# Side-chain swaps in a minibinder against a metalloendopeptidase

The starting design is a 63-residue minibinder that lays three strands against a mammalian metalloendopeptidase, possibly just one domain of it.

Target: SSFLLEGDILKPVRRASLNGKKGLSSATSNKWPQNGGVVEVPFLLSRKYDEPSRKVILQAFAEFERFTCIRFVAYHGQRDFISIIPVSGCFSGVGRSGGMQVVSLAPTCLQKGPGIVLHELMHVLGFWHEHSRADRDRYIRVNWNEILPGFEINFIKSRSNNMLVPYDYTSVMHYGRLAFSRRGLPTIMPLWDPSVHIGQRRNLSASDITRVLRLYDCSPS

Starting design: DRRIRVFVFVQVFDEDGEFLGEAFGSVTVREGESSREVTFRVDLTRPAPRVLFDVHIFELPLN

Modelled complex:
């Protein structure tokens, strides 16, 4: 789809507002603001989620709160917030876009625990996929011949992918071996450890936590 | 000739910015179609004398 980059990154779309609020376009502001040592991310959780689904999402919030200065807080009129809704698929924009921004978490995104939620919330915090790092070619080989025709753009390096930590095969932001595979063969091959698991969606890795701490200047407690 | 699935998300707030309700759904339209009317019912958590609407539109893949 032309509206998703790398399978789950929502590109900005035109939106309509009946009461005409125009925010300043900020090409350089992708971070959620820090106040009093914490970074609050306001959220609205759709009423369509059942209780088990709500619990999985809250588990993901708790992991960020346990290890970082990120705090997901209930919406109560804030200008900038995320709306978490059960639309088709799992996707999010990257960083704070200003105003309401959607995080889509369909029921299938929640079946195996909070890992996919953690992944999408990392996008919300401003992080791109690991394979799109400028230094990725030192760590993986991309098999361009195996990529589904028309999806090669998803394997182009991103100038926006910061490199606050060393490359991490175990990052919750890393693609799996078969991402966009046309014939079921690997599109991504780790260079240093051929058997390493890439594409995990269970938890934040130590490097995932560290890059959040560094980007947001979270204070050691 | 070519069909596009469009997701529409509507949120309703009171004049103080408090969230009152939401509705969402999809509609399939033809590429190049200039307009389409859609109707949503939004159940509000409480009555409000005036409401504000935010409408958000995405293209989704066909299934």
């Amino acid at each position: 789809s032309s509206f998703l980059l790398e399978g789950d990154i929502l590109k900005p779309v035109r939106r309509a507002s009946l009461n005409g609020k125009k925010g300043l376009s900020s090409a350089t502001s992708n971070k959620w603001p820090q106040n009093g040592g914490v970074v609050e991310v306001p959220f609205l959780l759709s009423r369509k989620y059942d209780e088990p689904s709500r619990k999985v999402i809250l588990q993901a919030f708790a992991e960020f709160e346990r290890f970082t200065c990120i705090r997901f807080v209930a919406y109560h009129g804030q200008r900038d917030f995320i709306s978490i809704i059960p639309v088709s698929g799992c996707f999010s924009g990257v960083g704070r876009s200003g105003g309401m921004q959607v995080v889509s978490l369909a029921p299938t995104c929640l079946q195996k625990g909070p890992g996919i939620v953690l992944h999408e919330l990392m996008h919300v915090l401003g992080f791109w996929h690991e394979h799109s790092r400028a230094d990725r070619d030192r760590y993986i080989r991309v098999n361009w011949n195996e990529i589904l025709p028309g999806f090669e753009i998803n394997f182009i390096k991103s100038r926006s992918n910061n490199m606050l930590v060393p490359y991490d095969y175990t990052s919750v932001m890393h693609y799996g071996r078969l991402a966009f595979s046309r014939r079921g063969l690997p599109t991504i091959m780790p260079l240093w450890d051929p058997s390493v698991h890439i594409g995990q969606r269970r938890n934040l890795s130590a490097s995932d936590i560290t890059r959040v701490l560094r980007l947001y200047d979270c204070s050691p407690s | 000739d070519r069909r596009i699935r469009v997701f529409v998300f509507v949120q309703v707030f009171d004049e103080d910015g408090e969230f009152l309700g939401e509705a969402f759904g999809s509609v399939t339209v033809r590429e190049g179609e200039s307009s389409r009317e859609v109707t949503f019912r939004v159940d509000l958590t409480r009555p409000a004398p005036r409401v504000l609407f935010d409408v958000h539109i995405f293209e989704l893949p066909l299934n």

The binder's first strand presents Phe7, Phe9, Gln11 and Phe13, with Phe19 in the following loop. Its second strand brings Glu22 and Phe24 to the target's Ser46–Lys48 loop, and its third touches target residues including Phe3, Leu10 and Met100. All structures and changes in binding described here are computed, and none has been checked by measurement.

Each step swaps binder residues in the working design, the best one so far.

## Phe7Tyr + Asp54Asn

Phe7 rests on the target's Ile85 and Val87, while Asp54 has no steady partner. What comes of adding a hydroxyl to one and neutralizing the other?

The variant is expected to be a much weaker binder and is dropped. It has no reliable pose. Burying a hydroxyl against hydrocarbon may be costly, though either swap could be responsible.

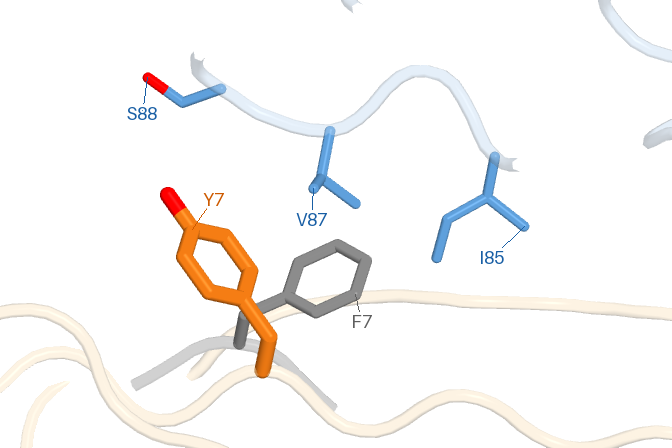
Phe7Tyr near target Ile85, Val87 and Ser88, with the old side chain gray, the new one orange and target residues blue. Throughout, dashed lines are the polar contacts of just the one model drawn; the text counts only contacts that most of the models share.

## Phe19Met + Glu59Met

Phe19 lies against target Leu44 and Tyr75, and Glu59 against target Phe3. How does methionine do in both places?

A weaker binder is expected, so neither swap stays. Met59 still meets Phe3, but Met19 keeps only Leu44. A flexible chain may cover this patch less well than a ring.

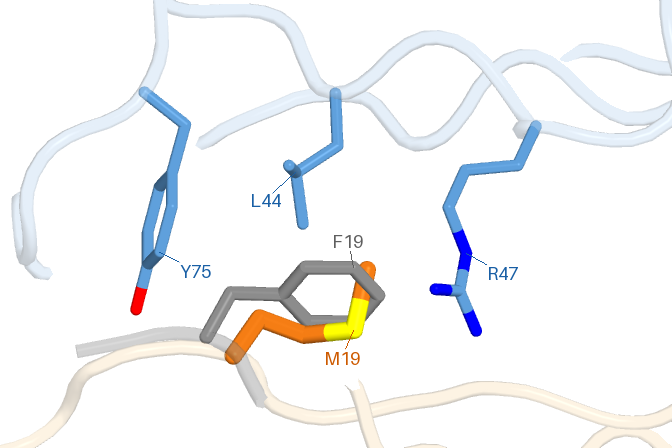
Phe19Met beside target Leu44, Arg47 and Tyr75.

## Phe9Tyr + Glu22Asn

Phe9 nestles among target Ser83, Ile85, Met100 and Val102. Glu22 hydrogen-bonds to target Ser46 and the Arg47 backbone. What do a tyrosine and a neutral amide bring?

They are expected to make a far weaker binder and are discarded. No convincing pose emerges. A hydroxyl in a greasy pocket and the loss of an acid are both plausible causes.

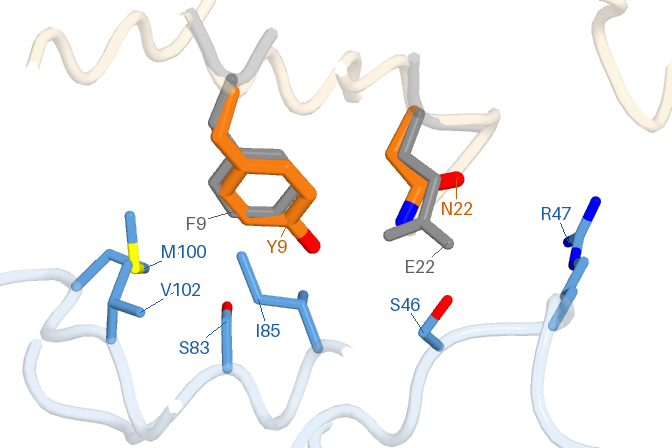
Phe9Tyr + Glu22Asn laid onto the earlier pose, with target Ser46, Arg47, Ser83, Ile85, Met100 and Val102.

## Glu22Asp

Glu22 reaches target Ser46 and the Arg47 backbone. What if the acid is one carbon shorter?

This is expected to be a stronger binder, and it becomes the working design. Asp22 keeps the same bonds while the pose shifts. Binder Phe13 gains target Leu44, and Phe19 gains packing and a backbone hydrogen bond with target Arg47. In exchange, Phe9 leaves target Val102, and Gly17 and Phe19 leave target Tyr75. The shorter acid probably draws the binder closer to the Arg47 loop.

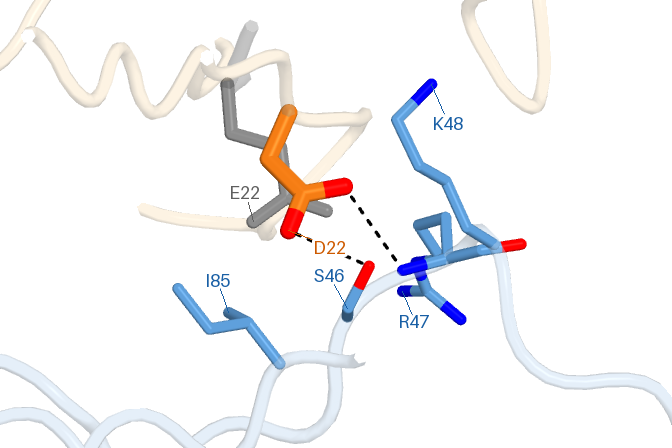
Glu22Asp with target Ser46, Arg47, Lys48 and Ile85.

## Asp54Thr

In the shifted pose, Asp54 forms a salt bridge with target Lys21. How does threonine compare?

The prediction is a weaker binder, so aspartate remains. Thr54 finds no steady partner, and binder Phe58 loses target Val13. The missing charge pair is a likely cause.

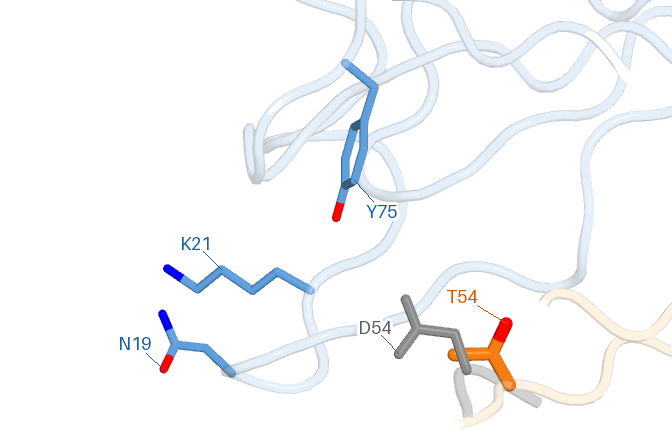
Asp54Thr near target Asn19, Lys21 and Tyr75.

## Phe9Ala + Phe19Tyr

Phe9 contacts target Ser83, Ile85 and Met100, and Phe19 contacts target Leu44 and Arg47. What follows when one ring is removed and the other gains a hydroxyl?

Expect a much weaker binder; the working design stands. The pose becomes uncertain. Alanine probably leaves a hollow in the interface, although Tyr19 may contribute.

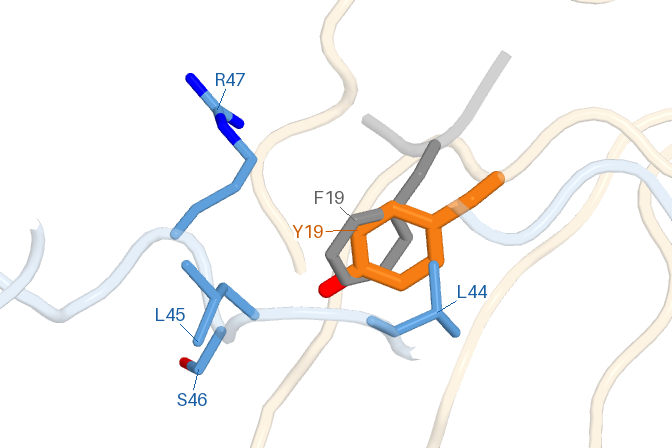
Phe19Tyr beside target Leu44, Leu45, Ser46 and Arg47.

## Phe9Lys

What does lysine do in the place of Phe9, against target Ser83, Ile85 and Met100?

It is expected to give a far weaker binder, again with no dependable pose, and is rejected. This lone swap shows that position 9 matters. Together with the tyrosine and alanine variants, it suggests that the pocket needs nonpolar bulk.

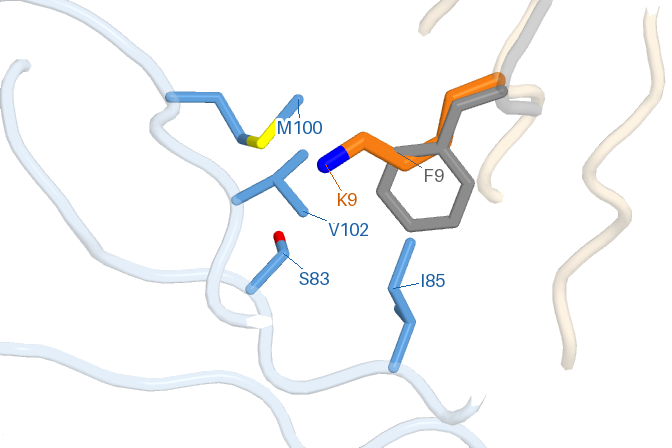
Phe9Lys laid onto the earlier pose, with target Ser83, Ile85, Met100 and Val102.

## Phe24Ile + Pro61Ile

Phe24 spans target Lys48, Pro86 and Val87. Pro61 touches target Phe3 and makes a backbone hydrogen bond to target Ser2. How do two isoleucines fare?

The pair is set aside as a predicted weaker binder. Ile24 loses Lys48, and Ile61 merely rests on Ser2. The pose shifts, parting binder Phe7 from target Ile85 and Phe58 from target Val13. Lost packing at either swapped site could explain the result.

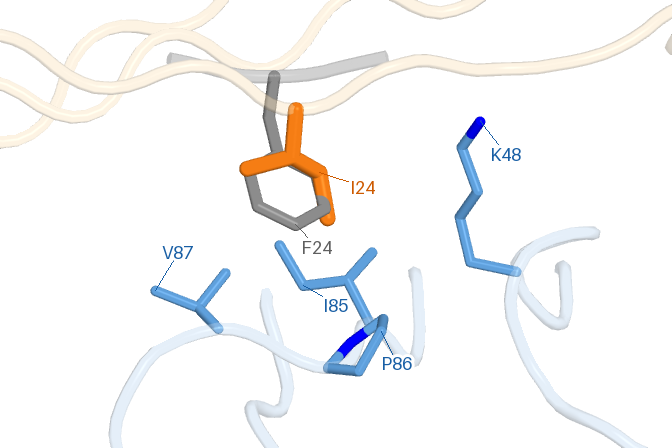
Phe24Ile among target Lys48, Ile85, Pro86 and Val87.

## Phe24Leu

What happens when leucine alone replaces the ring lying across target Lys48, Pro86 and Val87?

A much weaker binder is expected, and Phe24 stays. Leu24 touches Ile85 and Pro86 instead. As the pose moves, binder Phe19 loses its bond to target Arg47, and Phe58 loses target Val13. Neither branched replacement reaches Lys48, suggesting that the ring's breadth matters. The contacts do not explain why this variant suffers more than the isoleucine pair.

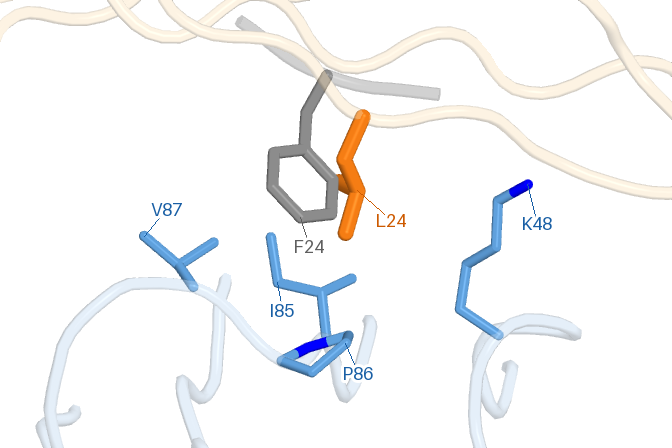
Phe24Leu among target Lys48, Ile85, Pro86 and Val87.

## Asp54Glu + Glu59Arg

Asp54 pairs with target Lys21. Glu59 now has both a salt bridge and a backbone hydrogen bond to target Arg14. What is the effect of lengthening one acid and reversing the other's charge?

The result is expected to be a weaker binder and is not kept. Glu54 has no steady contact, Arg59 only grazes target Phe3, and binder Phe58 loses target Val13. Arg14 may repel the new arginine, and charge alone apparently does not secure the Lys21 pairing.

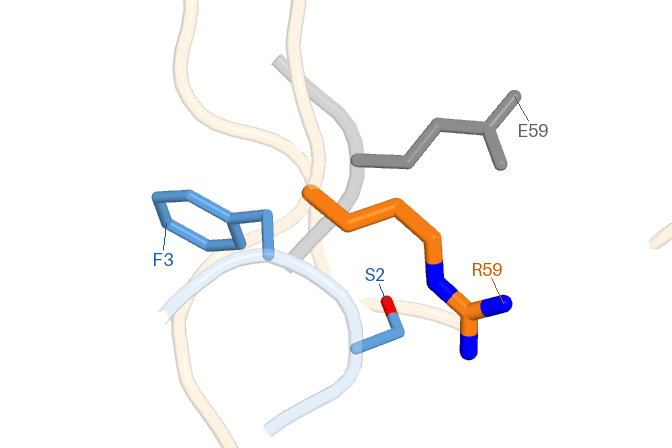
Glu59Arg near target Ser2 and Phe3, with the old binder laid onto the new pose.

## Phe7Leu + Glu37Pro

Phe7 covers target Ile85 and Val87, while Glu37 sits in a loop without steady target contact. What do leucine and proline change?

They are expected to yield a weaker binder, so both are left behind. Leu7 keeps only Val87, Pro37 gains no partner, and binder Phe58 loses target Val13. Leucine may be too small, though proline could also disturb its loop.

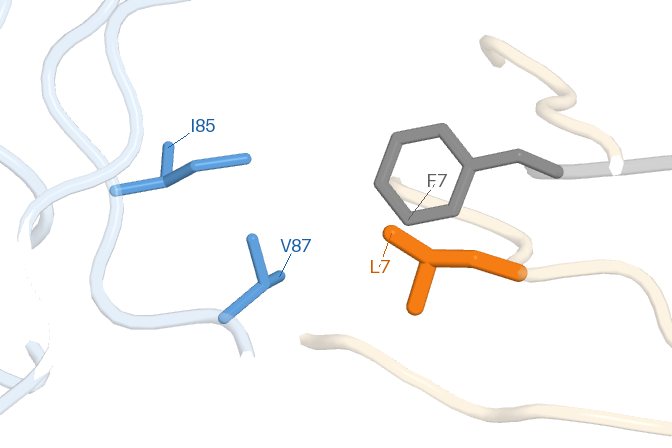
Phe7Leu against target Ile85 and Val87.

## Leu20His + Asn63Thr

Leu20 just brushes target Arg47, and the terminal Asn63 brushes target Ser2. How does the design respond to swaps at its rim?

It is expected to become a weaker binder, and the swaps are dropped. His20 still skims Arg47, Thr63 skims target Ser88, and binder Phe58 loses target Val13. These small changes offer no clear explanation.

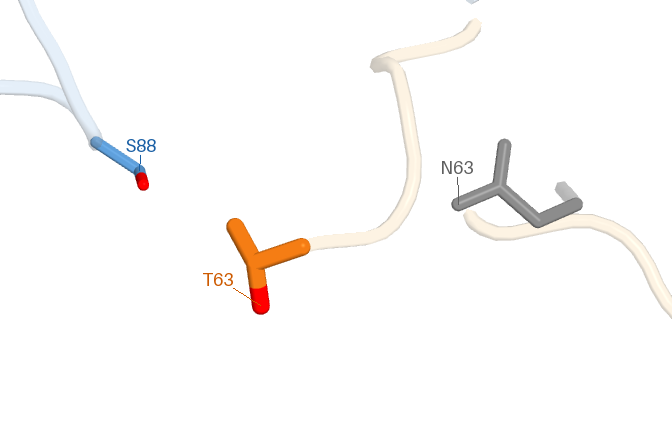
Asn63Thr near target Ser88, with the old binder laid onto the new pose.

## Arg5Met + Leu52Arg

Neither Arg5 nor Leu52 touches the target steadily. What comes of moving a positive charge from the first strand to the third?

A stronger binder is expected, and both swaps enter the working design. Met5 lightly touches target Phe3, and Arg52 lightly touches target Asn19. Binder Leu60 gains target Val13, while Pro61 leaves Phe3. Methionine may suit that aromatic neighbor, but such faint contacts leave the cause open.

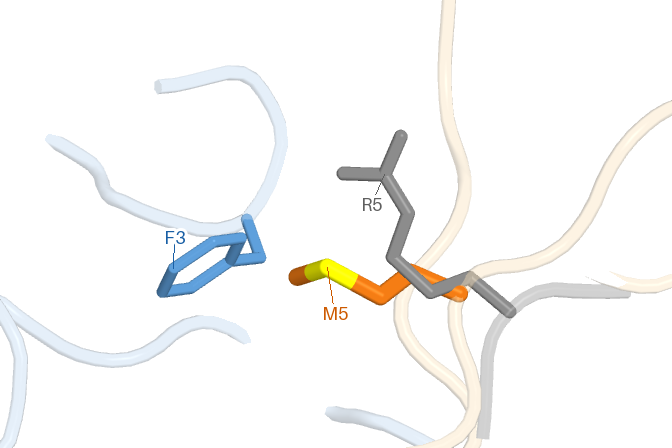
Arg5Met near target Phe3.

## Phe19Asn + Leu60Pro

Phe19 sits on target Leu44 and Arg47, and Leu60 on target Phe3 and Val13. How do asparagine and proline behave here?

This variant, expected to be a far weaker binder, goes no further. It has no trustworthy pose. Asparagine removes a broad nonpolar surface and proline can disrupt a strand, so either might be responsible.

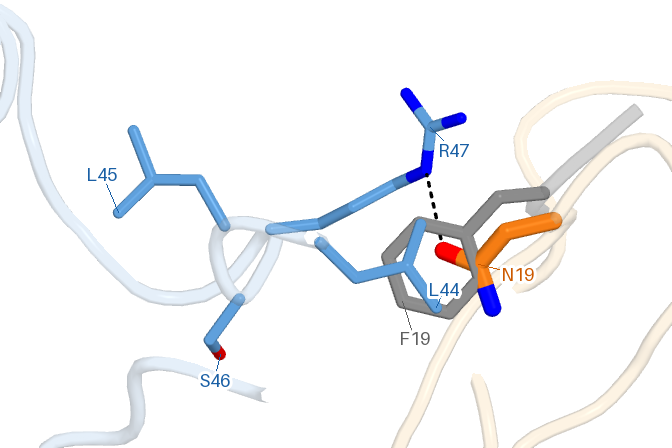
Phe19Asn beside target Leu44, Leu45, Ser46 and Arg47.

## Phe58Met + Leu60Val

Phe58 currently meets target Arg15, Met100 and Val102, while Leu60 meets target Phe3 and Val13. What if both become slimmer?

The design is expected to be a stronger binder, and both swaps are carried forward. Met58 lies on target Leu10 and Val13, and Val60 keeps Phe3. Binder Phe9 gains target Val87 and Val102, and Gln11 gains target Leu44. Phe7 gives up target Ile85, Phe9 gives up target Ser83, and Pro61 loses its bond to target Ser2. Less bulk on this strand may let Phe9 settle more fully.

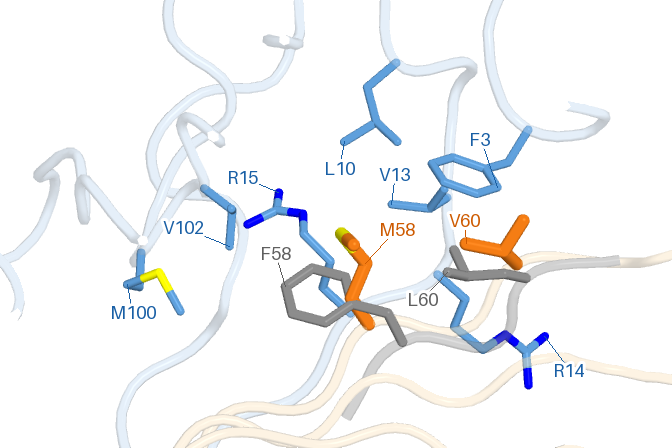
Phe58Met + Leu60Val with target Phe3, Leu10, Val13, Arg14, Arg15, Met100 and Val102.

## Glu59Ala

Glu59 now leans on target Arg14 and shares a backbone hydrogen bond with it, without the earlier salt bridge. What does trimming it to alanine do?

Predicted binding is essentially unchanged, and the working design keeps glutamate. Ala59 preserves the backbone bond, and binder Val60 gains target Val13. In this pose, the backbone appears to matter more than the acid.

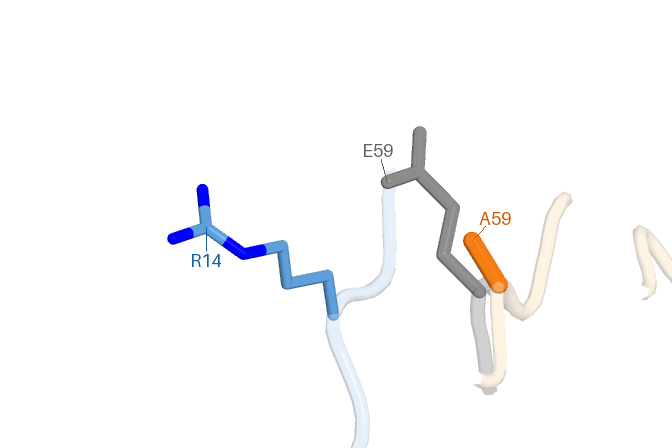
Glu59Ala beside target Arg14.

## Met58Phe + Leu62Ile

Met58 contacts target Leu10 and Val13, and Leu62 grazes target Ser2. What happens when the ring returns, along with an isoleucine near the tail?

A much weaker binder is expected, so neither swap is adopted. Phe58 meets target Val13, Arg15, Met100 and Val102, and Ile62 has no steady partner. Binder Val60 gains Val13, but Phe9 loses target Val87 and His56 loses its hydrogen bond to target Ser17. The ring may crowd its neighbors, though Ile62's share is unknown.

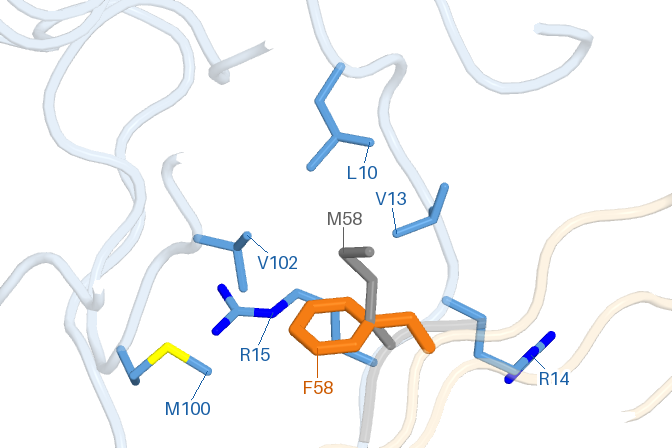
Met58Phe with target Leu10, Val13, Arg14, Arg15, Met100 and Val102.

## The resulting design

The best design carries Arg5Met + Glu22Asp + Leu52Arg + Phe58Met + Leu60Val. It is expected to be a much stronger binder than the starting design, with a confidently modelled interface.

Final design: DRRIMVFVFVQVFDEDGEFLGDAFGSVTVREGESSREVTFRVDLTRPAPRVRFDVHIMEVPLN

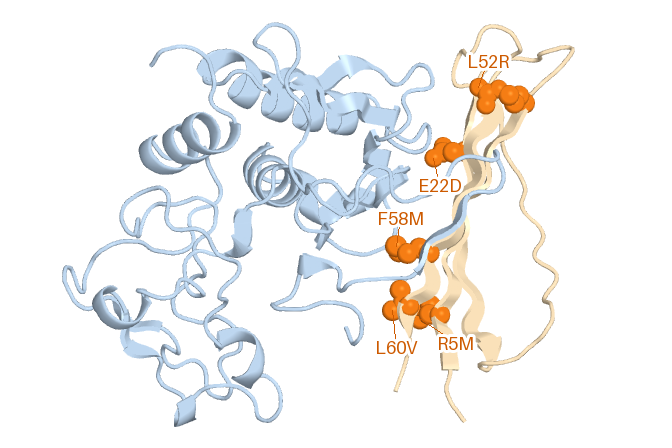
The final complex, with the target pale blue, the binder pale orange and side chains that differ from the start as orange spheres.

## What this target wants

The predictions favor a broad nonpolar face. Binder Phe9 fills the patch formed by target Ile85, Val87, Met100 and Val102, and Phe24 spans target Lys48 and Ile85–Val87. Single swaps support both rings. Paired swaps also point to keeping Phe7, by target Phe3 and Val87, and Phe19, by target Leu44 and Arg47.

Short acids are favored at binder position 22, facing target Ser46 and Arg47, and at 54, which ends up beside target Asn19. Binder Val55, Ile57 and Glu59 pair their backbones with target Leu18, Ala16 and Arg14. Along this strand, the modestly sized Met58 and Val60 are favored together, and position 59 tolerates alanine. Met5 and Arg52 also help as a pair, for unclear reasons.

The predictions argue against charge at binder position 9 and branched replacements for Phe24. Less certainly, they discourage adding hydroxyls to the interface rings, placing arginine opposite target Arg14, putting proline at binder position 60, and restoring a ring at 58 alongside Val60.